Nanobody mutants against Trichuris dynein light chain

The target is dynein light chain from Trichuris: MPQYANEHDVVALVFWVTNYKPTVELSEMDDEGQNLAIDLAIEALNKQMTERNVAAEIKRGFDNFYGGKWQCIVGREFSSHFDHEPNCFIYYFIGKYAILLWR

The starting nanobody, numbered sequentially like the target, is: QLQLVESGGGLVQAGGSMRLSCAASGTIDGYVMGWHRQAPGKQRELVAKIYKTYTRYDDSVKGRFTISRDNTKNTVYLQMNSLKVEDTAVYYCAAIDFSSSSNTYWGQGTQVTVSS

This is the structural model for those sequences.
């Protein structure tokens, strides 16, 4: 009979997921775009980049995948005012990092 | 640097199916992989692209074509179903690096011809 010997793998997975809790605060973007925005942010943060470089990585990923010239802000506390194209806006958090991404 | 080689093209009847493959000389992790096509006298146009599990398709091929990847073989596929004469073109594999807006790697292309 098969035996479940890898309870530690389950615990490690749960720990990884909770270190970068994603929260979408406001979005004019479909689910696939939201998921890509989250994935790019987590990948950049795992490289322990500066907030500036995290923003650059997210922007470049969206430029390459969706086209156009996307803009991105990463920080902990900021104010903003801008216009965006329809369906080209997301405001989300990865842990304590606030992220704005638009075109 | 990254070299891409397409295969699987040929002649097929309208309504038929064909699968293209693109073998890369190294890891395709971290690239946006894609298929483009160029019909005679036309500009090269995007057909499909994939990054991880995220996919985008040109409207003309949605529901008929499926892009996929196998990172263990460093290979990208294009499954083309319900082929039309309008799909006749040279199909090119592309890899786009997120770290630079100027670096796109192209294969040499494979001919797909759809007969009526």
């Amino acid at each position: 009979m098969p035996q479940y010997a890898n309870e530690h793998d389950v615990v490690a997975l749960v720990f990884w997921v909770t270190n970068y809790k994603p929260t979408v605060e406001l979005s004019e973007m479909d689910d696939e775009g939201q998921n890509l925005a989250i994935d790019l942010a987590i990948e950049a943060l795992n490289k322990q980049m500066t907030e500036r470089n995290v923003a650059a990585e997210i922007k470049r990923g969206f430029d390459n995948f969706y086209g156009g010239k996307w803009q991105c802000i990463v920080g902990r506390e900021f104010s903003s005012h801008f216009d965006h194209e329809p369906n080209c806006f997301i405001y989300y958090f990865i842990g304590k990092y606030a992220i704005l991404l638009w075109r | 640097q990254l070299q891409l080689v397409e295969s699987g093209g040929g002649l097929v009847q309208a309504g038929g199916s064909m699968r293209l493959s693109c073998a890369a000389s190294g890891t395709i992790d971290g690239y946006v992989m894609g298929w483009h096509r160029q019909a005679p006298g036309k500009q090269r146009e995007l057909v499909a692209k994939i990054y991880k599990t995220y996919t985008r398709y040109d409207d003309s091929v949605k529901g008929r074509f499926t892009i996929s990847r196998d990172n263990t073989k460093n290979t990208v596929y294009l499954q083309m179903n319900s082929l039309k004469v309008e799909d006749t073109a040279v199909y090119y594999c592309a890899a786009i690096d997120f770290s630079s807006s100027s670096n796109t790697y192209w294969g040499q292309g494979t001919q797909v011809t759809v007969s009526s």

All structures and effects described here are a model's predictions, unverified by measurement.

1. Would you expect D97L to loosen the starting binder's hold on the target? No, the predicted hold tightens, and this mutant becomes the baseline. In the binder's CDR3 loop, either residue at 97 hydrogen-bonds to target N64 through its backbone. Binder F98 and S100 now do so too, although CDR2 gives up some contacts. Leucine may help by settling the loop against N64.

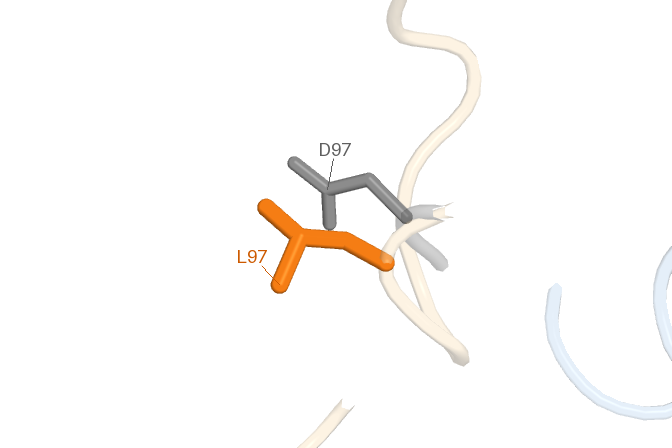
D97L is shown with the old side chain gray and the new one orange; target residues, blue in other close-ups, are too distant to draw. Here and below, any dashes link polar atoms that lie close in one sampled model; the text counts only contacts that most of the models share.

2. In which direction, if any, does binding move with K52Q and S101K? Downward: predicted binding deteriorates, so the baseline stays. In CDR2, K52 forms a salt bridge with target E43, whereas glutamine only grazes target D39. Position 101 has little contact with target R60 before or after. The lost charge pair is the likelier cause, though neither mutation is tested alone.

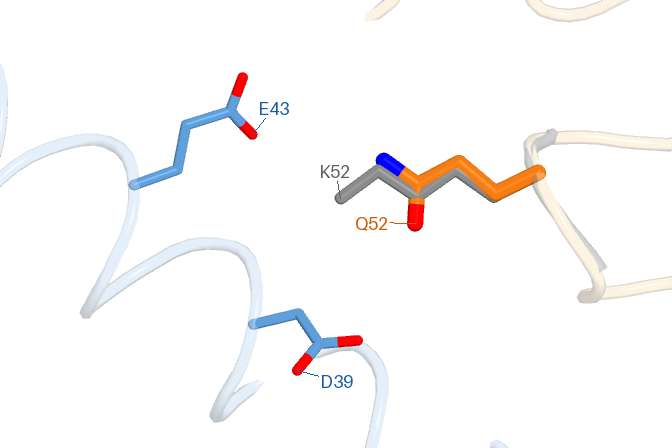
K52Q is shown with target D39 and E43.

3. Is Y51T deleterious to binding? Yes, it is predicted to be severely so. This CDR2 tyrosine lies against target L36 and F65 and hydrogen-bonds to E43, while the mutant cannot be placed reliably on the target. Threonine is probably too short to reach both the hydrophobic patch and the acid.

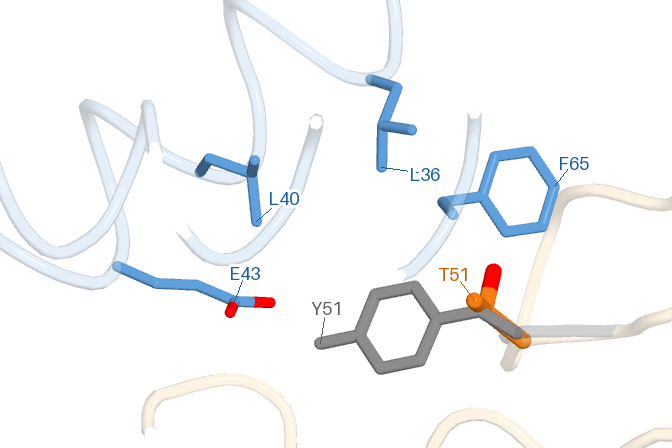
Y51T is laid onto the baseline's pose, beside target L36, L40, E43 and F65.

4. Briefly, what does S99H do to binding? It has essentially no predicted effect and is not kept. Binder S99 already touches and hydrogen-bonds to target E57. Histidine preserves these contacts, bonds to E57's backbone and uses its own backbone to bond to target R60. The added bonds may merely repay the cost of displacing water.

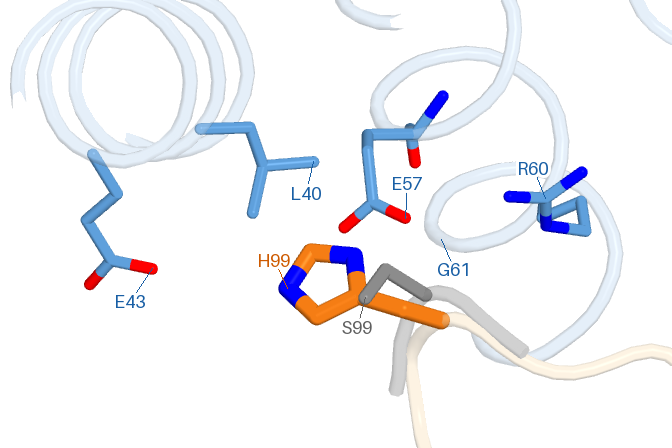
S99H is shown with target residues including E57, R60 and G61.

5. Would K52Y and F98L be worth keeping together? No, predicted binding declines steeply, and no dependable pose emerges. In the baseline, binder K52 pairs with target E43, and binder F98 rests on target L36, L40 and G61. The mutant removes the charge at 52 and the ring at 98 at once, so either change could be responsible.

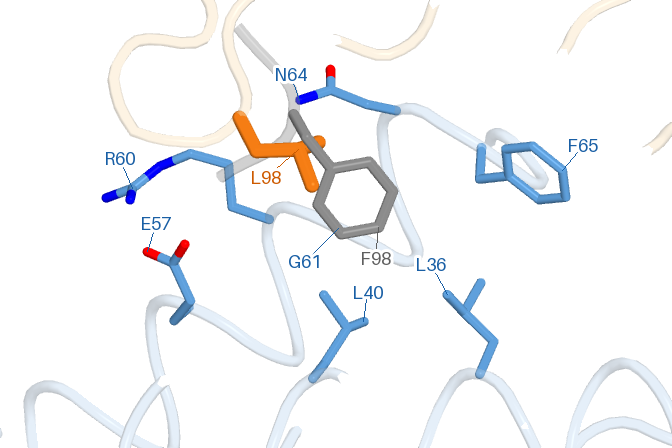
F98L is shown with target residues including L36, L40, G61 and N64.

6. Does T53P compromise recognition of the target? Yes, modelled recognition suffers. Both residues at this CDR2 position scarcely reach target E32, so the contacts do not explain the loss. Proline's rigid backbone may strain the loop.

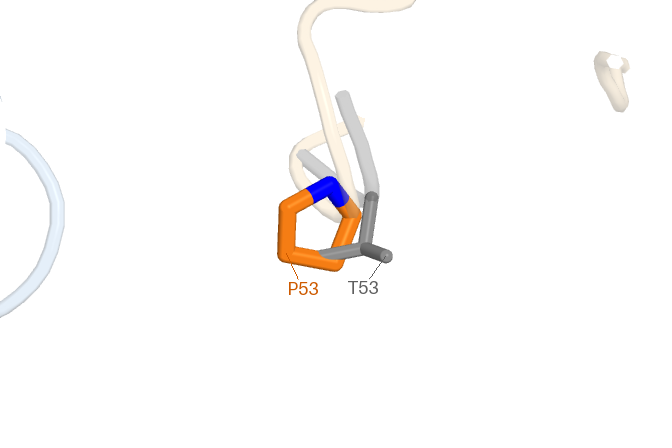
T53P is shown with no target residue near enough to draw.

7. Would you expect R56G to loosen the binder's hold? Yes, the predicted hold loosens greatly. In CDR2, R56 lies across the aromatic target residues F65 and Y66, and the glycine mutant has no trustworthy pose. Removing the side chain presumably uncovers those rings and may also make the backbone too flexible.

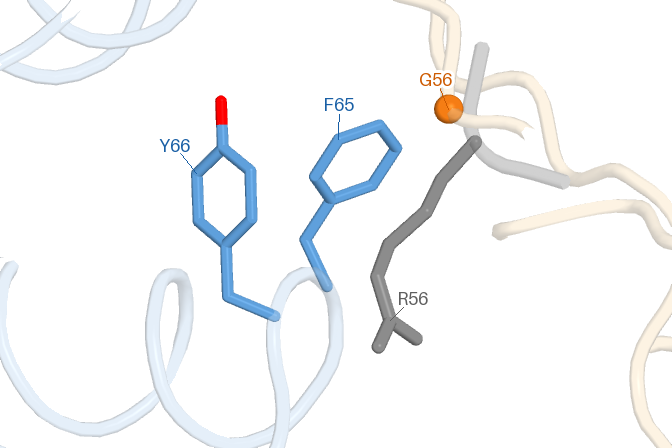
R56G is shown with target F65 and Y66.

8. Which way, if at all, do F98S and S101R move binding? Upward: predicted binding improves, and both join D97L in the baseline. Position 98 loses its packing against target L36, L40 and G61, but keeps its backbone bond to N64 and gains a backbone-to-backbone bond with G61. Binder R101 leans on target R60, which serine only brushed, despite their like charges. Binder V32 now meets target N64 and F65, and binder Y51 reaches target L40. Losing the bulky ring may let the binder sit closer, but neither mutation can take the credit alone.

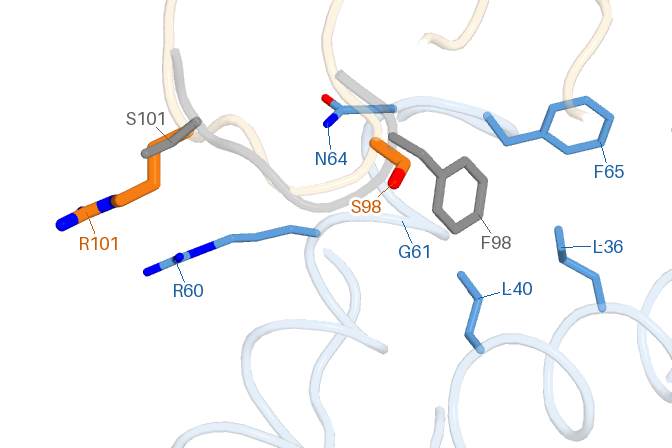
F98S and S101R are shown with target L36, L40, R60, G61, N64 and F65.

9. Is Y51K harmful to binding? Yes, the predicted harm is large. Binder Y51 covers target L36, L40 and F65, and with lysine the binder's placement becomes uncertain. A flexible, charged chain seems a poor substitute for a ring on this hydrophobic patch, even with target E43 nearby.

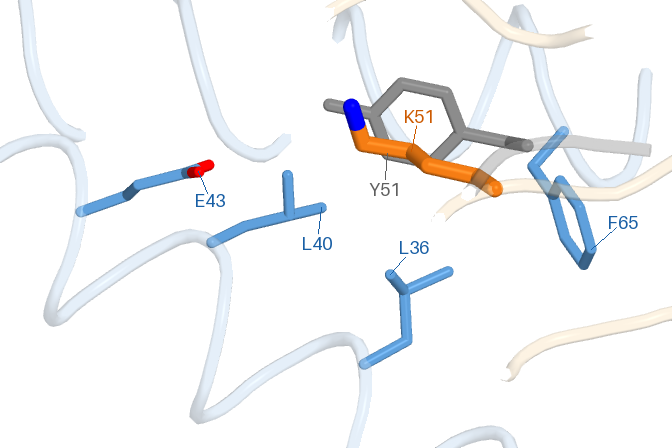
Y51K is shown with target L36, L40, E43 and F65.

10. In short, how does S99P affect binding? It greatly impairs predicted binding. In this baseline, serine only skims target E57, R60 and N64, whereas proline contacts L40 and makes a backbone bond to N64. Binder S100 and R101 gain a hydrogen bond and a salt bridge, respectively, with target E57, but binder V32 and Y51 lose the packing gained in mutant 8. Proline probably reshapes CDR3 at the expense of more useful contacts.

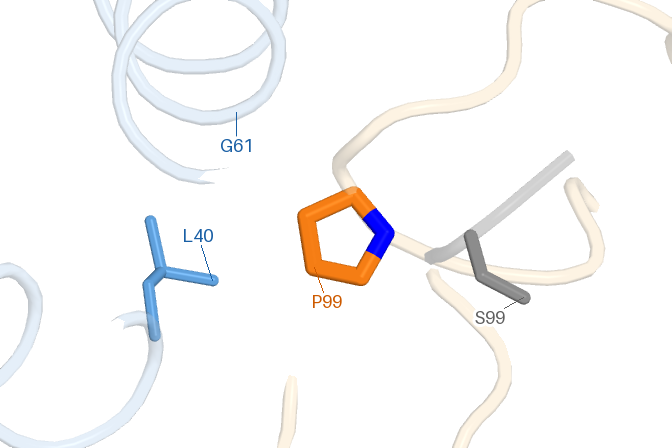
S99P is shown with target L40 and G61, with the old binder laid onto the new pose.

11. If Y54L were adopted, would it be worth keeping? No, computed binding falls sharply. In CDR2, Y54 spans target E32, N35, L36, D39 and F65, and hydrogen-bonds to D39 and the backbone of N35. Leucine reaches only E32, L36 and F65. The pose shifts and, despite some new contacts, binder R56 leaves target Y66 while binder D29 nears the like-charged target E43. The broad ring appears to help position the whole binder.

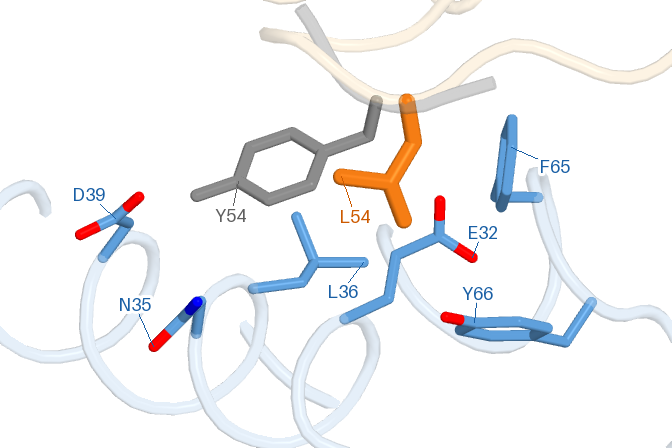
Y54L is shown with target E32, N35, L36, D39, F65 and Y66.

12. Does R56K compromise recognition? Yes, predicted recognition weakens. Lysine still rests on target F65 and Y66 but lacks arginine's hydrogen bond to the F65 backbone, which binder K49 now engages. Positive charge alone seems insufficient, and arginine's flat tip may suit the aromatic rings better.

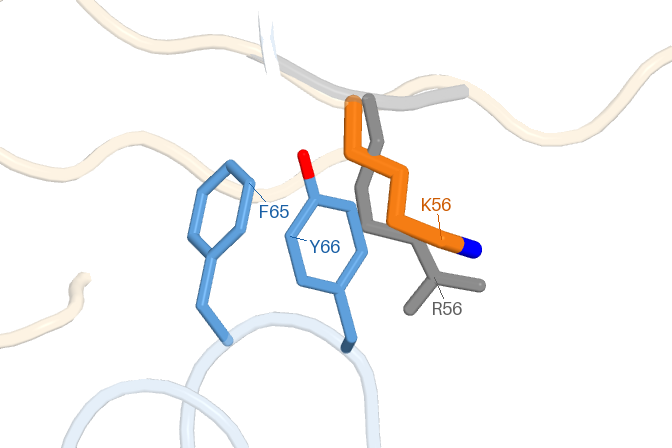
R56K is shown with target F65 and Y66.

13. Would you expect S98E to loosen the hold on the target? Yes, the modelled hold is much weaker, with no convincing pose. Binder S98 uses its backbone to bond to target G61 and N64. Glutamate would probably force an unpaired charge into this close approach.

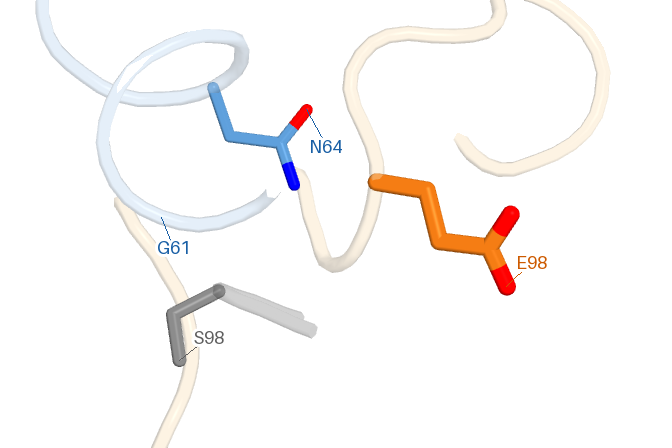
S98E is laid onto the baseline's pose, beside target G61 and N64.

14. For S98I, what is the direction of any change in binding? Upward: predicted binding improves, and I98 enters the baseline. Isoleucine keeps the backbone bond to target N64 and exchanges serine's bond with G61 for packing against it. Binder S99 gains packing and a hydrogen bond with target E57, while binder V32 and Y51 lose touch with target N64 and L40, respectively. A moderate hydrophobic side chain plausibly fills the space over the glycine.

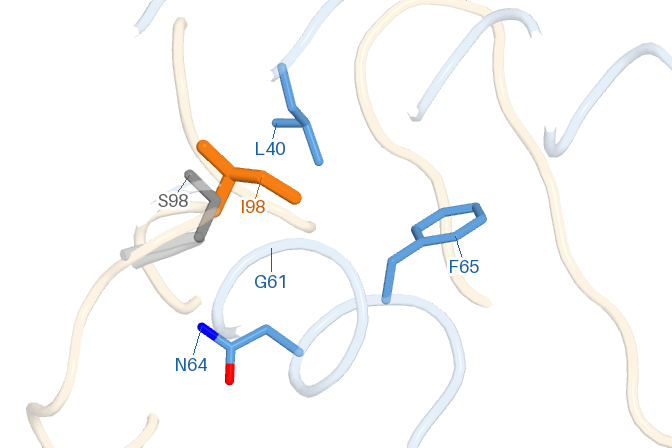
S98I is shown with target L40, G61, N64 and F65.

15. Is the combination of Y54F and R56Y deleterious? No, it is predicted to be roughly neutral, and the baseline stays. Binder F54 retains all of tyrosine's packing partners, and binder Y56 still covers target F65 and Y66, but both positions lose their hydrogen bonds. This suggests that broad, flat side chains matter more here than those bonds, although one mutation could be offsetting the other.

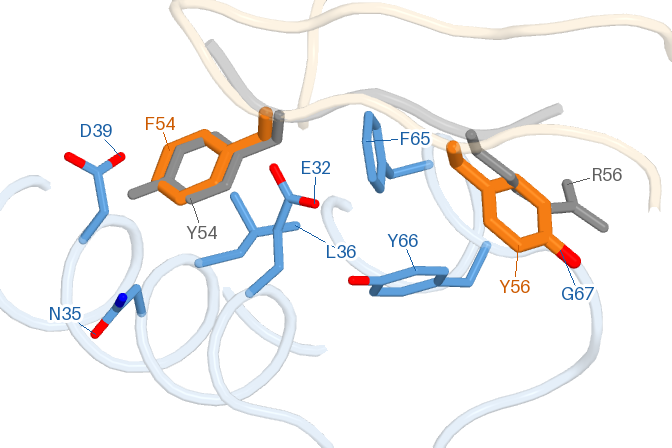
Y54F and R56Y are shown with target residues including N35, D39, F65 and Y66.

16. Briefly, what does I98W do to binding? It severely impairs predicted binding. Tryptophan keeps isoleucine's contacts with target G61 and N64 and adds L36, L40 and F65, while binder S99 loses its bond to the backbone of target E57. These contacts hardly explain so large a drop, but the big ring may crowd the site.

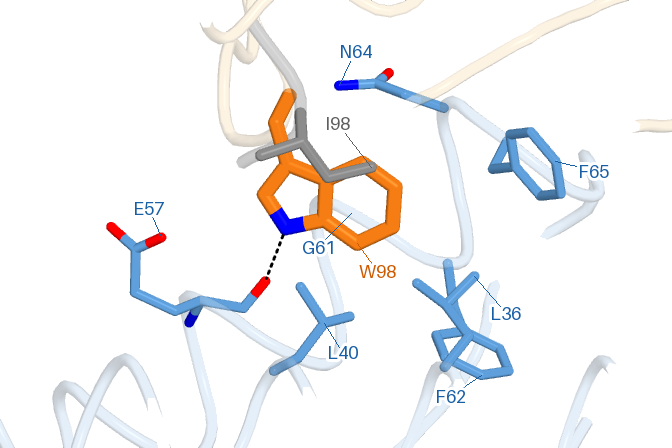
I98W is shown with target residues including L36, L40, G61 and F65.

17. Would I50Y with Y54V be worth keeping? No, predicted binding declines steeply. Binder position 50 remains at the very edge of contact with target F65. Valine at 54 retains only target E32 and F65, losing N35, L36, D39 and the hydrogen bonds. Binder K52 also loses its salt bridge to target D39, and binder T55 its backbone bond to target E32. The missing ring is the likely cause, as with Y54L, though I50Y may contribute.

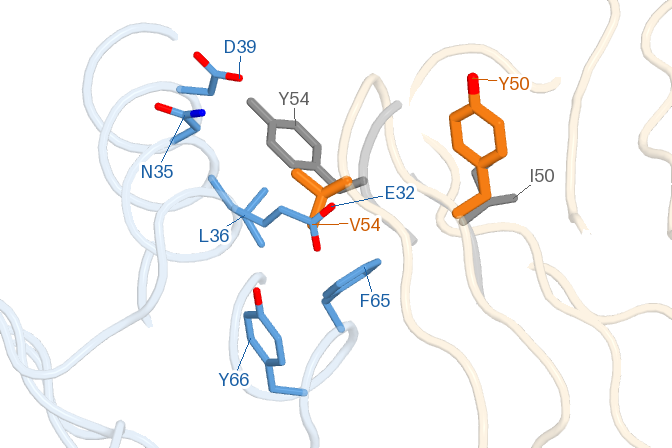
Y54V and I50Y are shown with target E32, N35, L36, D39, F65 and Y66.

The best design of the series is mutant 14, which carries D97L, F98I and S101R relative to the start and is predicted to bind far better, with a confidently modelled interface: QLQLVESGGGLVQAGGSMRLSCAASGTIDGYVMGWHRQAPGKQRELVAKIYKTYTRYDDSVKGRFTISRDNTKNTVYLQMNSLKVEDTAVYYCAAILISSRSNTYWGQGTQVTVSS

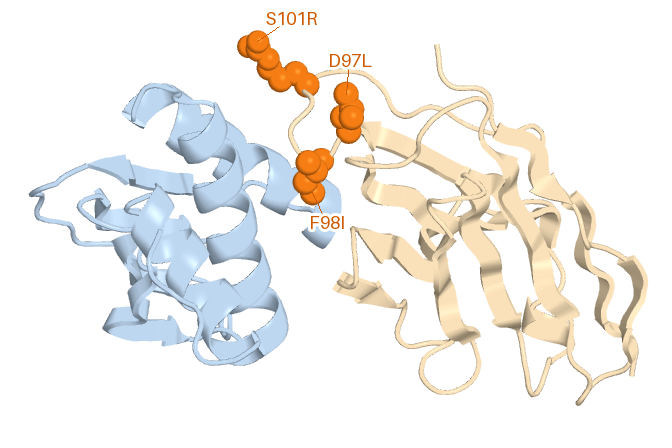
The final complex is shown with the target pale blue, the binder pale orange and the side chains that differ from the start as orange spheres.

The predictions favor a binder whose CDR2 covers the target's helical patch of L36, F65 and Y66 with broad side chains: tyrosine at 51, an aromatic ring at 54 and arginine at 56, where tyrosine is tolerated alongside F54. They also favor lysine at 52, facing target D39 and E43. In CDR3, they favor backbone bonds to target N64 from positions 97, 98 and 100, with leucine at 97 and isoleucine at 98 over target G61. Binder R101 belongs to the best design, but its own contribution is untested. The changes to avoid are small or non-aromatic replacements at 51 and 54, glycine or lysine at 56, glutamate or tryptophan at 98, and proline at 53 or 99.